User: The target is an SRPBCC family protein from Rhodobacterales: MEFTTQQDIDAPSEFVFECLSDFQSFEKAALRRGADVQRVDNLAELGLGARWDVAFSFRGKSRDVSVELVEFAPSDKAAYRASGQGIEAVMGIELVPMSRSRTRMVTTVGMEAKTLSARLLLQSMKLAKGQIGKRFDGMMGDYAKQLGKRHAKRSA
The starting design is a 63-residue minibinder: SKERLARIALERFDEVFDVPDDEEIEADGEPDEDEELVDFVAAIVYLFKRPMYVAAVGADGVQ

Folding the sequences together gives this model.
């Protein structure tokens, strides 16, 4: 099952990618909210193949998710694989420079099942795919607008 | 029960999409086995939402 959205951002692709790949800030923000974030790869520097074990609270229970960076091409694209409980989700982001100051961000979220119960769930979720996709597109549009505003504010 | 799971999934995703970026989502009861799996899929989406927010507002804008 897959959702795709396309958003135009008033910023260069280099700026957008820097914001989207600030892993230290992402880890810090997660830790401040009480998440348990542990690097579990042996890489000297963050990049392709980086892996995290994340435990966080959602709906009153601790959730354990394994996250891996499976694509990492600076200013071009990145993709993250999240897995647990028989579900594998991949969030991919591709940046297309429309000009020196404008970027098209194509975001894809794909989900696959590794167990029978997960497969039945994903099949059931297809009935709501249109409505979920519309909400996803709206959320990504709001973040795209904020990225453009963030870029405009750094022009000193 | 396909229709039931689809309705639950839509509710959970709407909750994730609507939650303010500085708040947590609380449960309103005990889920059954199928609902727990829906909650896990929603939790994955919630996990991805937080880095997007940090990217959008910058580290100084996050509490």
């Amino acid at each position: 099952m897959e959702f795709t959205t396309q958003q135009d951002i008033d910023a260069p692709s280099e700026f957008v990618f820097e914001c989207l790949s600030d892993f230290q800030s992402f880890e810090k923000a997660a830790l401040r909210r009480g998440a348990d974030v542990q690097r579990v790869d042996n890489l000297a520097e963050l990049g392709l193949g980086a892996r995290w074990d994340v435990a966080f609270s959602f709906r009153g229970k601790s959730r354990d998710v394994s996250v891996e960076l499976v694509e990492f091409a600076p200013s071009d694209k990145a993709a993250y694989r999240a897995s647990g409980q028989g579900i594998e989700a991949v969030m991919g982001i591709e940046l297309v420079p429309m000009s020196r100051s404008r970027t098209r961000m194509v975001t894809t979220v794909g989900m696959e099942a590794k167990t029978l119960s997960a497969r039945l769930l994903l099949q059931s979720m297809k009935l709501a795919k249109g409505q979920i996709g519309k909400r996803f597109d709206g959320m990504m549009g709001d973040y795209a607008k904020q990225l453009g505003k963030r870029h405009a504010k750094r022009s000193a | 029960s396909k229709e039931r799971l689809a309705r639950i999934a839509l509710e959970r995703f709407d909750e994730v999409f609507d939650v303010p970026d500085d708040e947590e989502i609380e449960a309103d009861g005990e889920p059954d086995e199928d609902e727990e799996l829906v909650d896990f899929v929603a939790a994955i989406v919630y996990l991805f939402k937080r880095p997007m927010y940090v990217a959008a507002v910058g580290a100084d804008g996050v509490q």
How does it sit?

Advisor: Its second helix lies along a largely hydrophobic site that includes the target's F26, F56, F58 and M91. Its first helix meets the target's M125, I132 and R135, and several acidic binder residues pair with the target's R59. All structures and binding outcomes here are computed predictions, with no assay behind them.

User: The first candidate swaps A to K at position 9 of the binder, where helix 1 rests against the target's M125. Would it be predicted to hold on more firmly?

Advisor: No, far less firmly, with no reliable bound arrangement. A long, charged lysine probably cannot fit this close, hydrophobic spot. The starting design remains the working design.

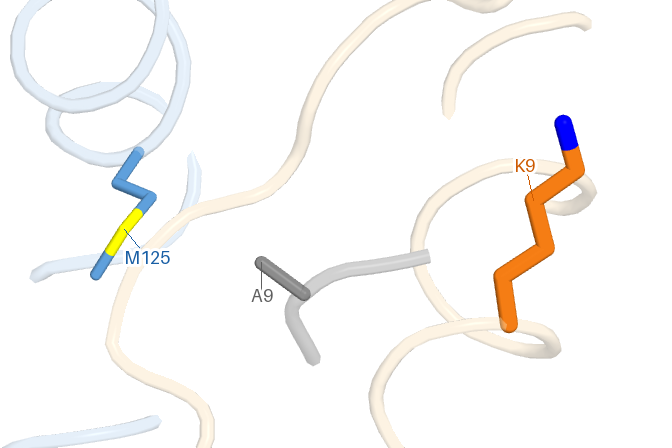
A to K at position 9, laid onto the earlier pose near the target's M125, with the old side chain gray, the new one orange and target residues blue. Here and below, any dashes link polar atoms that lie close in one sampled model; the discussion ignores those that don't recur across predictions.

User: Loop residue E24 grazes the target's R33. Is E to Y at position 24 likely to strengthen binding?

Advisor: No, it is predicted to be neutral and is not kept. The tyrosine lies against R33 and hydrogen-bonds to it, including its backbone, but these possibly exposed contacts seem to add little.

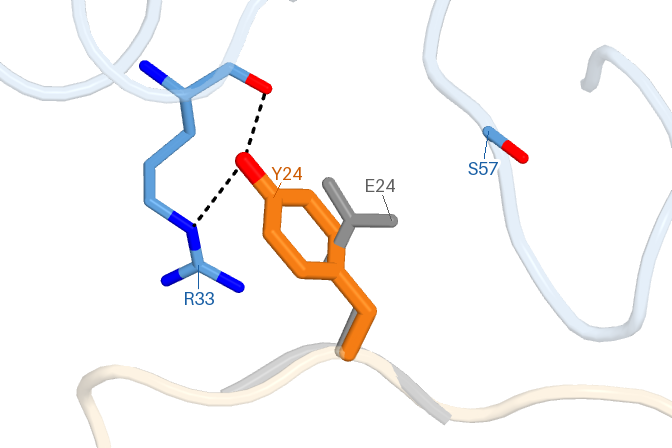
E to Y at position 24, with the target's R33 and S57.

User: Take I to E at position 25, F to N at 48 and R to F at 50. I25 meets the target's F58 and R59, F48 its A82 and M91, and R50 its like-charged R33. Does the modelled variant hold on as well?

Advisor: No, much less well, and it is dropped. No dependable pose emerges. Turning two hydrophobic contacts polar is a plausible cause, though no swap is isolated.

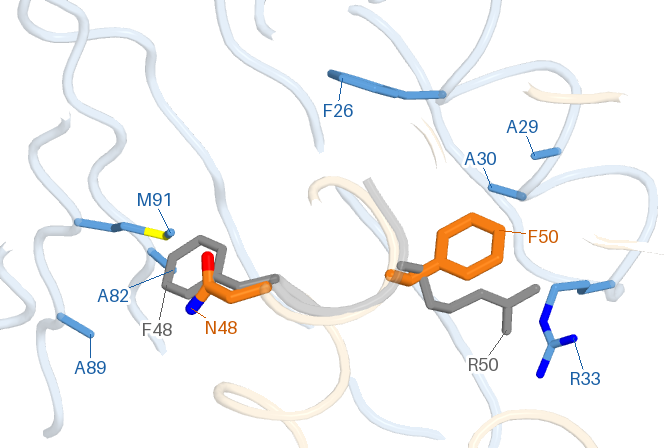
R to F at position 50 and F to N at 48, with target residues including R33, A82 and M91.

User: K2 touches the target's S124, and F13 its M125 and I132. Statement: K to P at position 2 with F to L at 13 would impair predicted recognition. True?

Advisor: Not true; predicted recognition improves, and this becomes the working design. P2 still touches S124, while L13 keeps only I132. Leucine may fit more easily, or proline may suit the helix's start, but their effects cannot be separated.

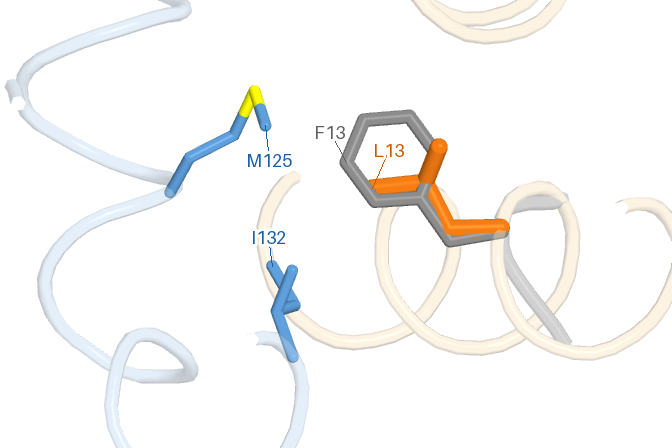
F to L at position 13, with the target's M125 and I132.

User: D39 forms a salt bridge with the target's R59. A55 nestles against the target's C19, L20 and F26, its backbone bonding to R150. Characterise the predicted outcome of D to P at position 39 with A to Q at 55.

Advisor: Severely impaired binding, with no trustworthy pose, so neither stays. Proline removes the charge and may distort helix 2, while glutamine may crowd a nonpolar corner.

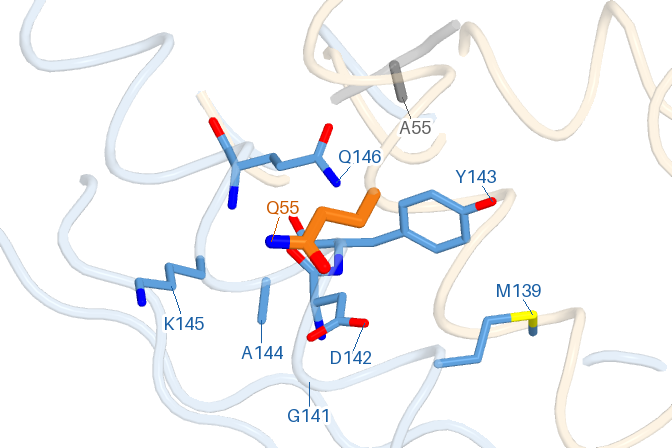
A to Q at position 55, laid onto the earlier pose, with target residues including Y143 and Q146.

User: In the binder's tail, G58 skims the target's R150 and Q63 has no lasting partner. In which direction do G to V at position 58 and Q to W at 63 push predicted binding?

Advisor: Sharply downward, and both are discarded. W63 reaches the target's K28 and R32, while V58 makes no stable contact. These contacts do not explain the drop, though losing glycine's flexibility may matter.

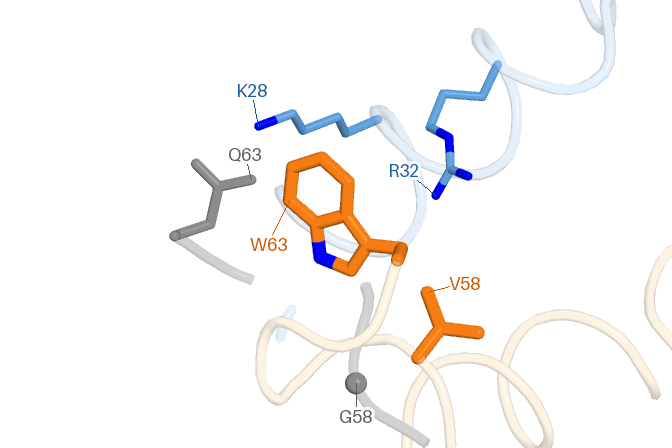
Q to W at position 63 and G to V at 58, with the old binder laid onto the new pose by the target's K28 and R32.

User: A42 in helix 2 faces the target's F58. With A to V at position 42, would the modelled grip be firmer?

Advisor: No, less firm, so alanine stays. Valine still meets F58, but the binder's F17 loses the target's I132, and other contacts shift. The branched side chain probably nudges a tight fit out of place.

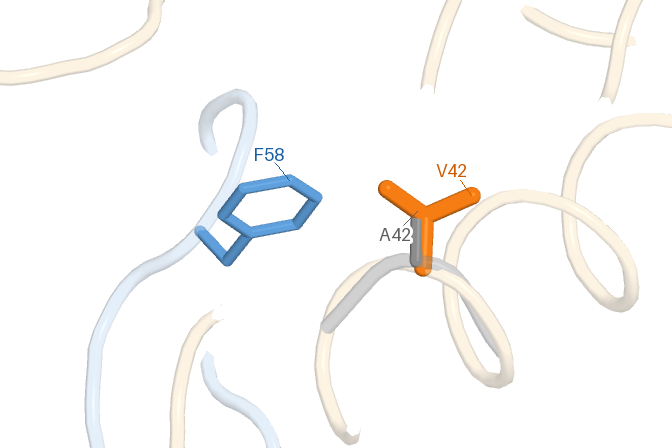
A to V at position 42, with the target's F58.

User: D14 forms a salt bridge with the target's R135. Is D to N at position 14 likely to strengthen binding?

Advisor: No, the prediction is neutral, and the working design stands. Asparagine hydrogen-bonds to R135, so the charge appears dispensable, perhaps because the binder's D18 also pairs with that arginine.

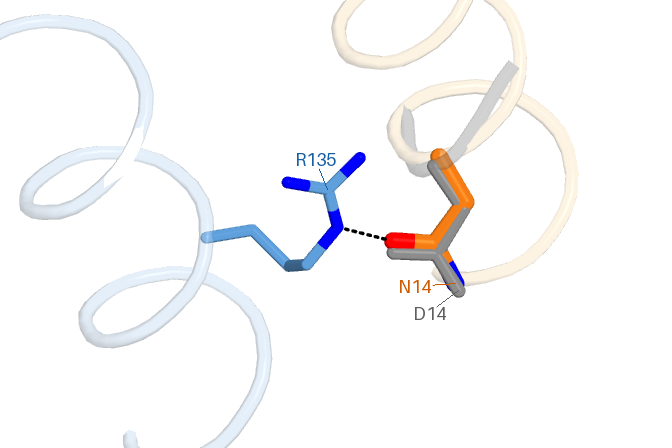
D to N at position 14, with the target's R135.

User: With A55 beside the target's C19, L20 and F26, does a variant with A to I at position 55 hold on as well in the prediction?

Advisor: No, less well, and it is set aside. Isoleucine adds the target's L147, but the binder's M52 loses the target's L20, and its F17 loses I132. The extra bulk seems to displace neighbouring contacts.

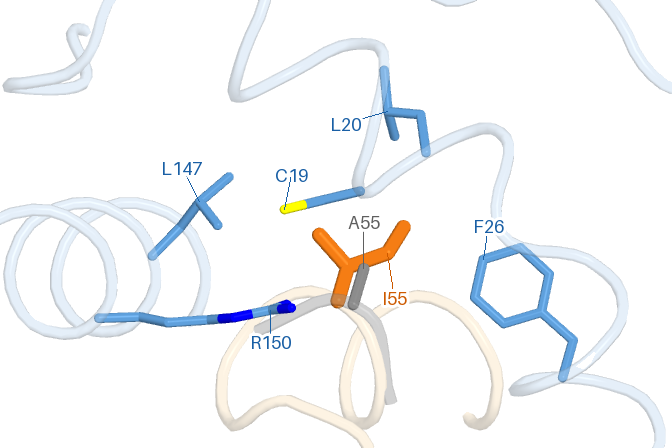
A to I at position 55, with the target's C19, L20, F26, L147 and R150.

User: D14 still pairs with the target's R135, and A55 keeps its corner. Statement: D to Y at position 14 with A to L at 55 would impair predicted recognition. True?

Advisor: True, predicted recognition suffers, so neither is kept. Y14 lies against the target's Q131 and R135 without a salt bridge. L55 reaches the target's L147, and the binder's M52 again loses L20. Crowding is plausible, though tyrosine may share the blame.

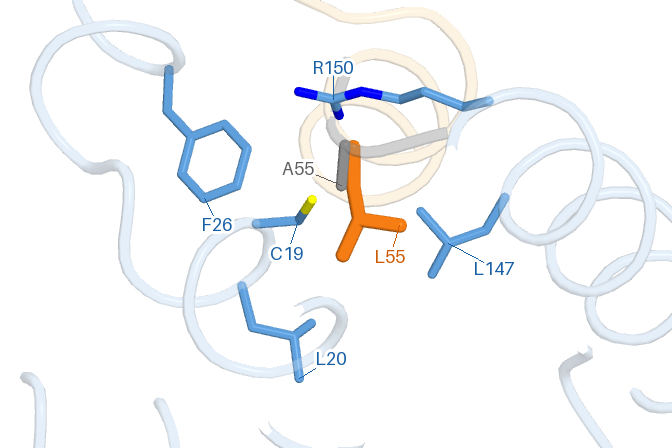
A to L at position 55, with the target's C19, L20, F26, L147 and R150.

User: P51, within helix 2, touches the target's F26. Characterise the predicted outcome of P to F at position 51.

Advisor: Improved binding is predicted, making this the working design. The ring reaches a pocket formed by the target's L20, F23, F26, Y80 and M91, and the binder's tail gains contacts with A29 and R32. Filling the pocket may help, as may freeing the helix of proline.

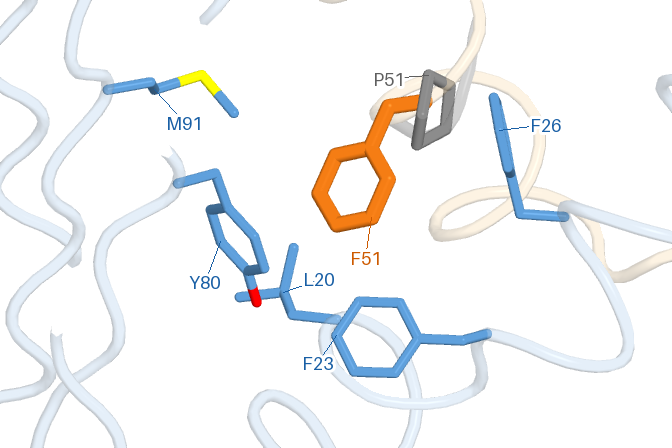
P to F at position 51, with the target's L20, F23, F26, Y80 and M91.

User: F40 covers the target's V65, G84 and Q85, and A55 now touches its C19 and L20. Which way do F to L at position 40 and A to L at 55 push predicted binding?

Advisor: Downward, and both are dropped. Of those partners, L40 retains only Q85 and L55 only L20. Every candidate enlarging position 55 has fared worse, which casts suspicion there without clearing L40.

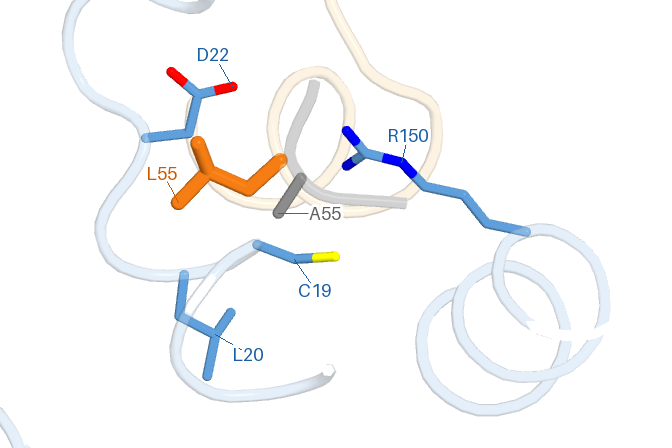
A to L at position 55, with the target's C19, L20, D22 and R150.

User: D14 also pairs with the target's R135 in this working design. Would D to N at position 14 now be predicted to hold more firmly?

Advisor: No, about as firmly as before, and it is not adopted. A hydrogen bond again seems an adequate substitute for the salt bridge.

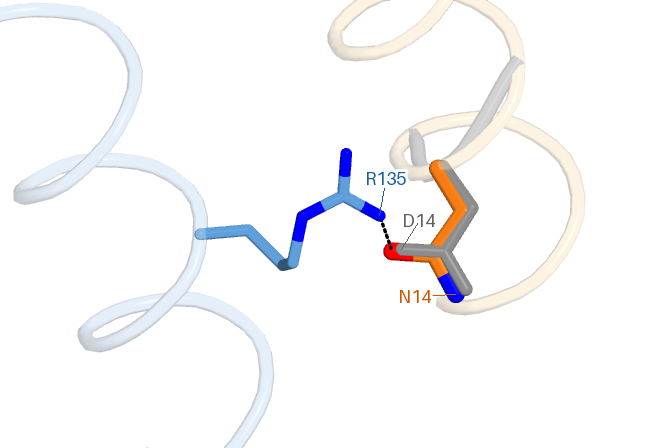
D to N at position 14, beside the target's R135.

User: Combine D to N at position 14, G to Q at 61 and V to A at 62. D14 pairs with the target's R135, G61 has no regular partner, and V62 touches the target's A29. Is that likely to strengthen binding?

Advisor: Yes, the prediction improves, and all three enter the working design. N14 hydrogen-bonds to R135, Q61 stays unengaged, and A62's backbone bonds to the target's R32. Since N14 alone is neutral, the tail may be responsible, but neither swap there is isolated.

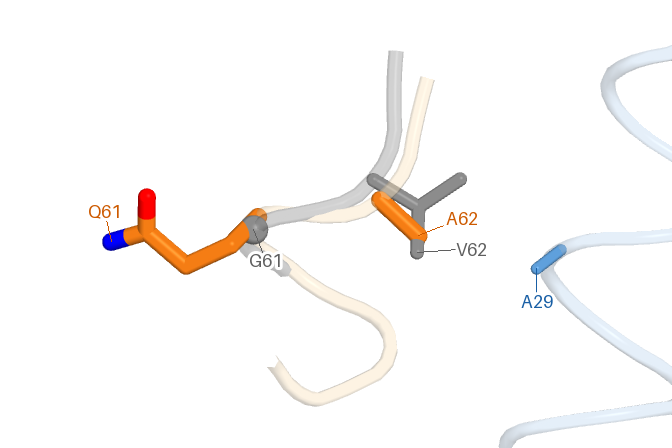
V to A at position 62 and G to Q at 61, with the target's A29.

User: Loop residue E30 brushes the target's K61. With E to Y at position 30, is the variant expected to hold on as well?

Advisor: Yes, just as well, though it is not carried forward. Tyrosine finds no lasting partner, suggesting this position is peripheral.

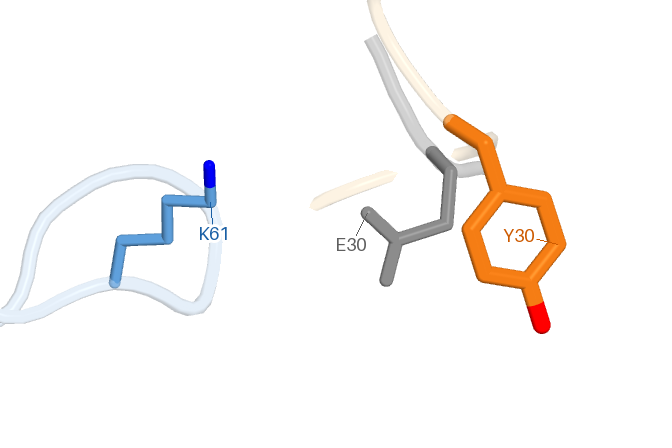
E to Y at position 30, with the target's K61.

User: E24 grazes the target's R33, and F51 fills the pocket around its F23 and Y80. Statement: E to A at position 24 with F to N at 51 would impair predicted recognition. True?

Advisor: Not true; predicted recognition stays steady, and the working design is unchanged. A24 still grazes R33, while N51 only skims the target's F26. The earlier gain may therefore owe more to removing proline than to filling the pocket, although the accompanying swap clouds the comparison.

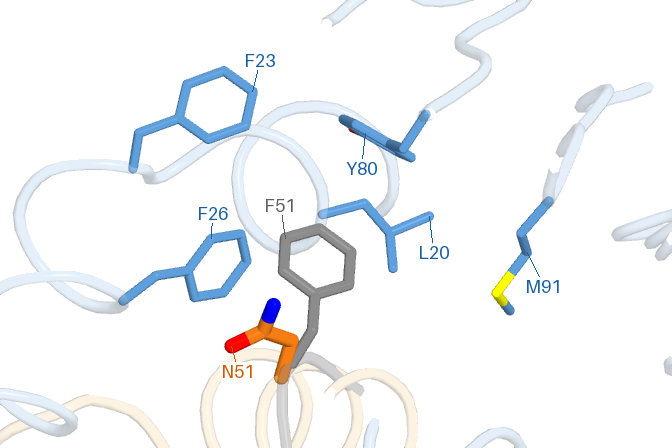
F to N at position 51, with the target's L20, F23, F26, Y80 and M91.

User: A59 touches the target's S25, and the backbones of A59 and A62 bond to its R32. Characterise the predicted outcome of A to P at position 59 with A to V at 62.

Advisor: Essentially unchanged binding, and neither is kept. P59 retains S25 and V62 meets the target's A29, while both bonds to R32 disappear. Those bonds apparently are not essential.

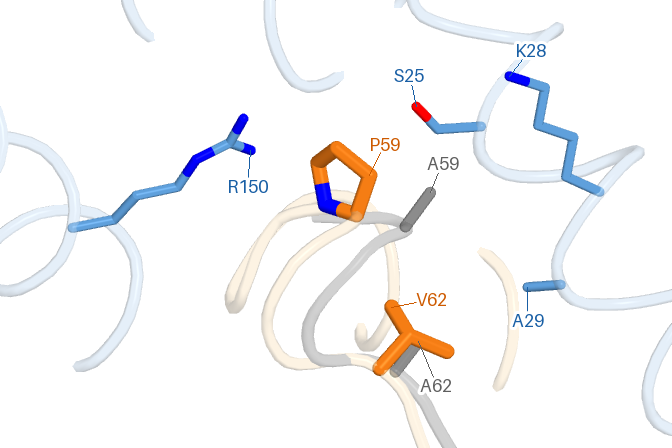
A to P at position 59 and A to V at 62, with the target's S25, K28, A29 and R150.

User: A27 leans on the target's R59, and F40 on its V65, G84 and Q85. Where do A to Y at position 27 and F to R at 40 push predicted binding?

Advisor: Nowhere; it stays put, as does the working design. Y27 keeps R59, while R40 touches Q85 and hydrogen-bonds to its backbone. That bond may offset the lost aromatic packing.

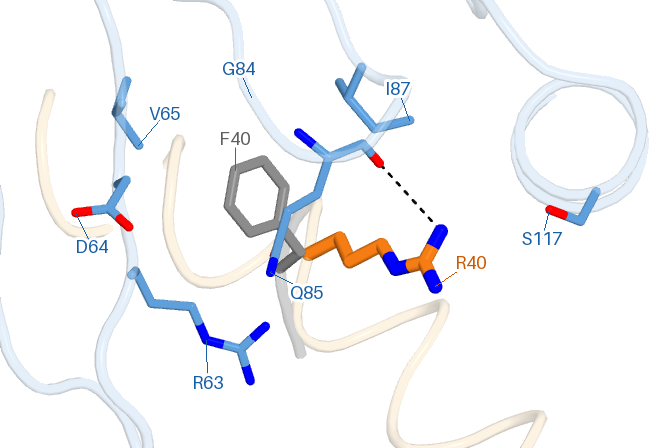
F to R at position 40, with target residues including V65, G84 and Q85.

User: D18 pairs with the target's R135, and F48 sits against its A82, A89 and M91. With D to E at position 18 and F to Y at 48, would the modelled hold be firmer?

Advisor: No, about the same, so neither is adopted. E18 preserves the salt bridge. Y48 keeps the packing and adds hydrogen bonds to the target's backbone at Y80, A82, A89 and M91, perhaps just repaying the cost of burying a hydroxyl.

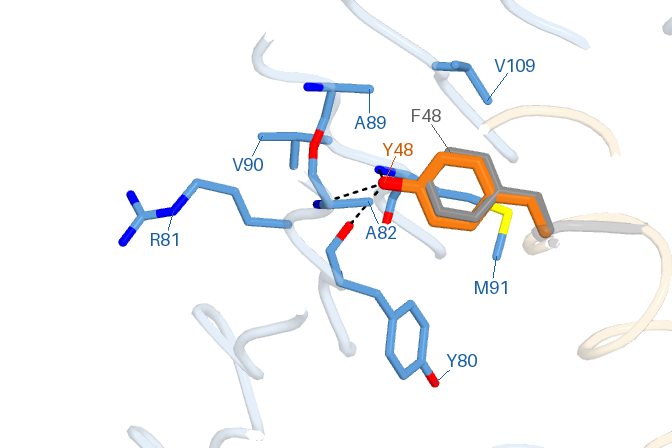
F to Y at position 48, with target residues including Y80, A82, A89 and M91.

User: Which design comes out best?

Advisor: The one carrying P2, L13, N14, F51, Q61 and A62, with far better predicted binding than the start and a confidently modelled interface: SPERLARIALERLNEVFDVPDDEEIEADGEPDEDEELVDFVAAIVYLFKRFMYVAAVGADQAQ

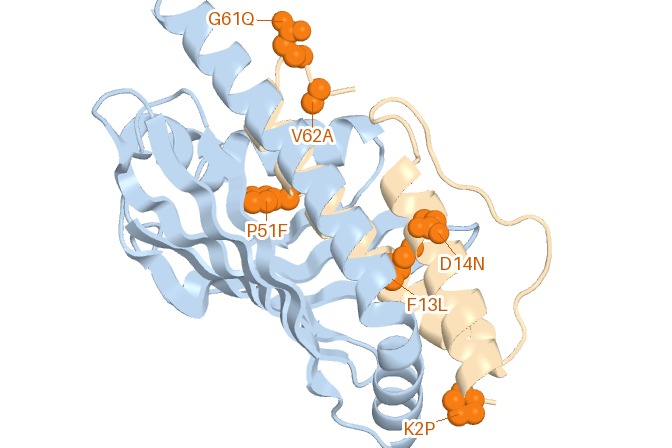
The whole final complex, with the target pale blue, the binder pale orange and side chains that differ from the start as orange spheres.

User: What does this target want from a binder?

Advisor: The predictions favor a hydrophobic second helix, with binder V41, I44, Y46, L47, F48 and M52 carrying much of the contact, supported by L13 and F17 on helix 1 and I25 in the loop. Several of these are never varied, so their role is inferred from the structure. Position 48 appears to suit an aromatic ring. Position 51 favors phenylalanine over proline, though asparagine seems tolerated.

They also favor alanine at binder positions 9, 42 and 55, where added bulk is best avoided. The best design keeps E15 and D39 paired with the target's R59, and an acid at 18 with its R135, while position 14 accepts a neutral hydrogen-bonding group. Binder positions 24, 27, 30 and 40 look forgiving. Proline within helix 2, polar replacements at 25 and 48 together, and bulk at 58 and 63 together all look risky, and extra contacts alone do not reliably improve predicted binding.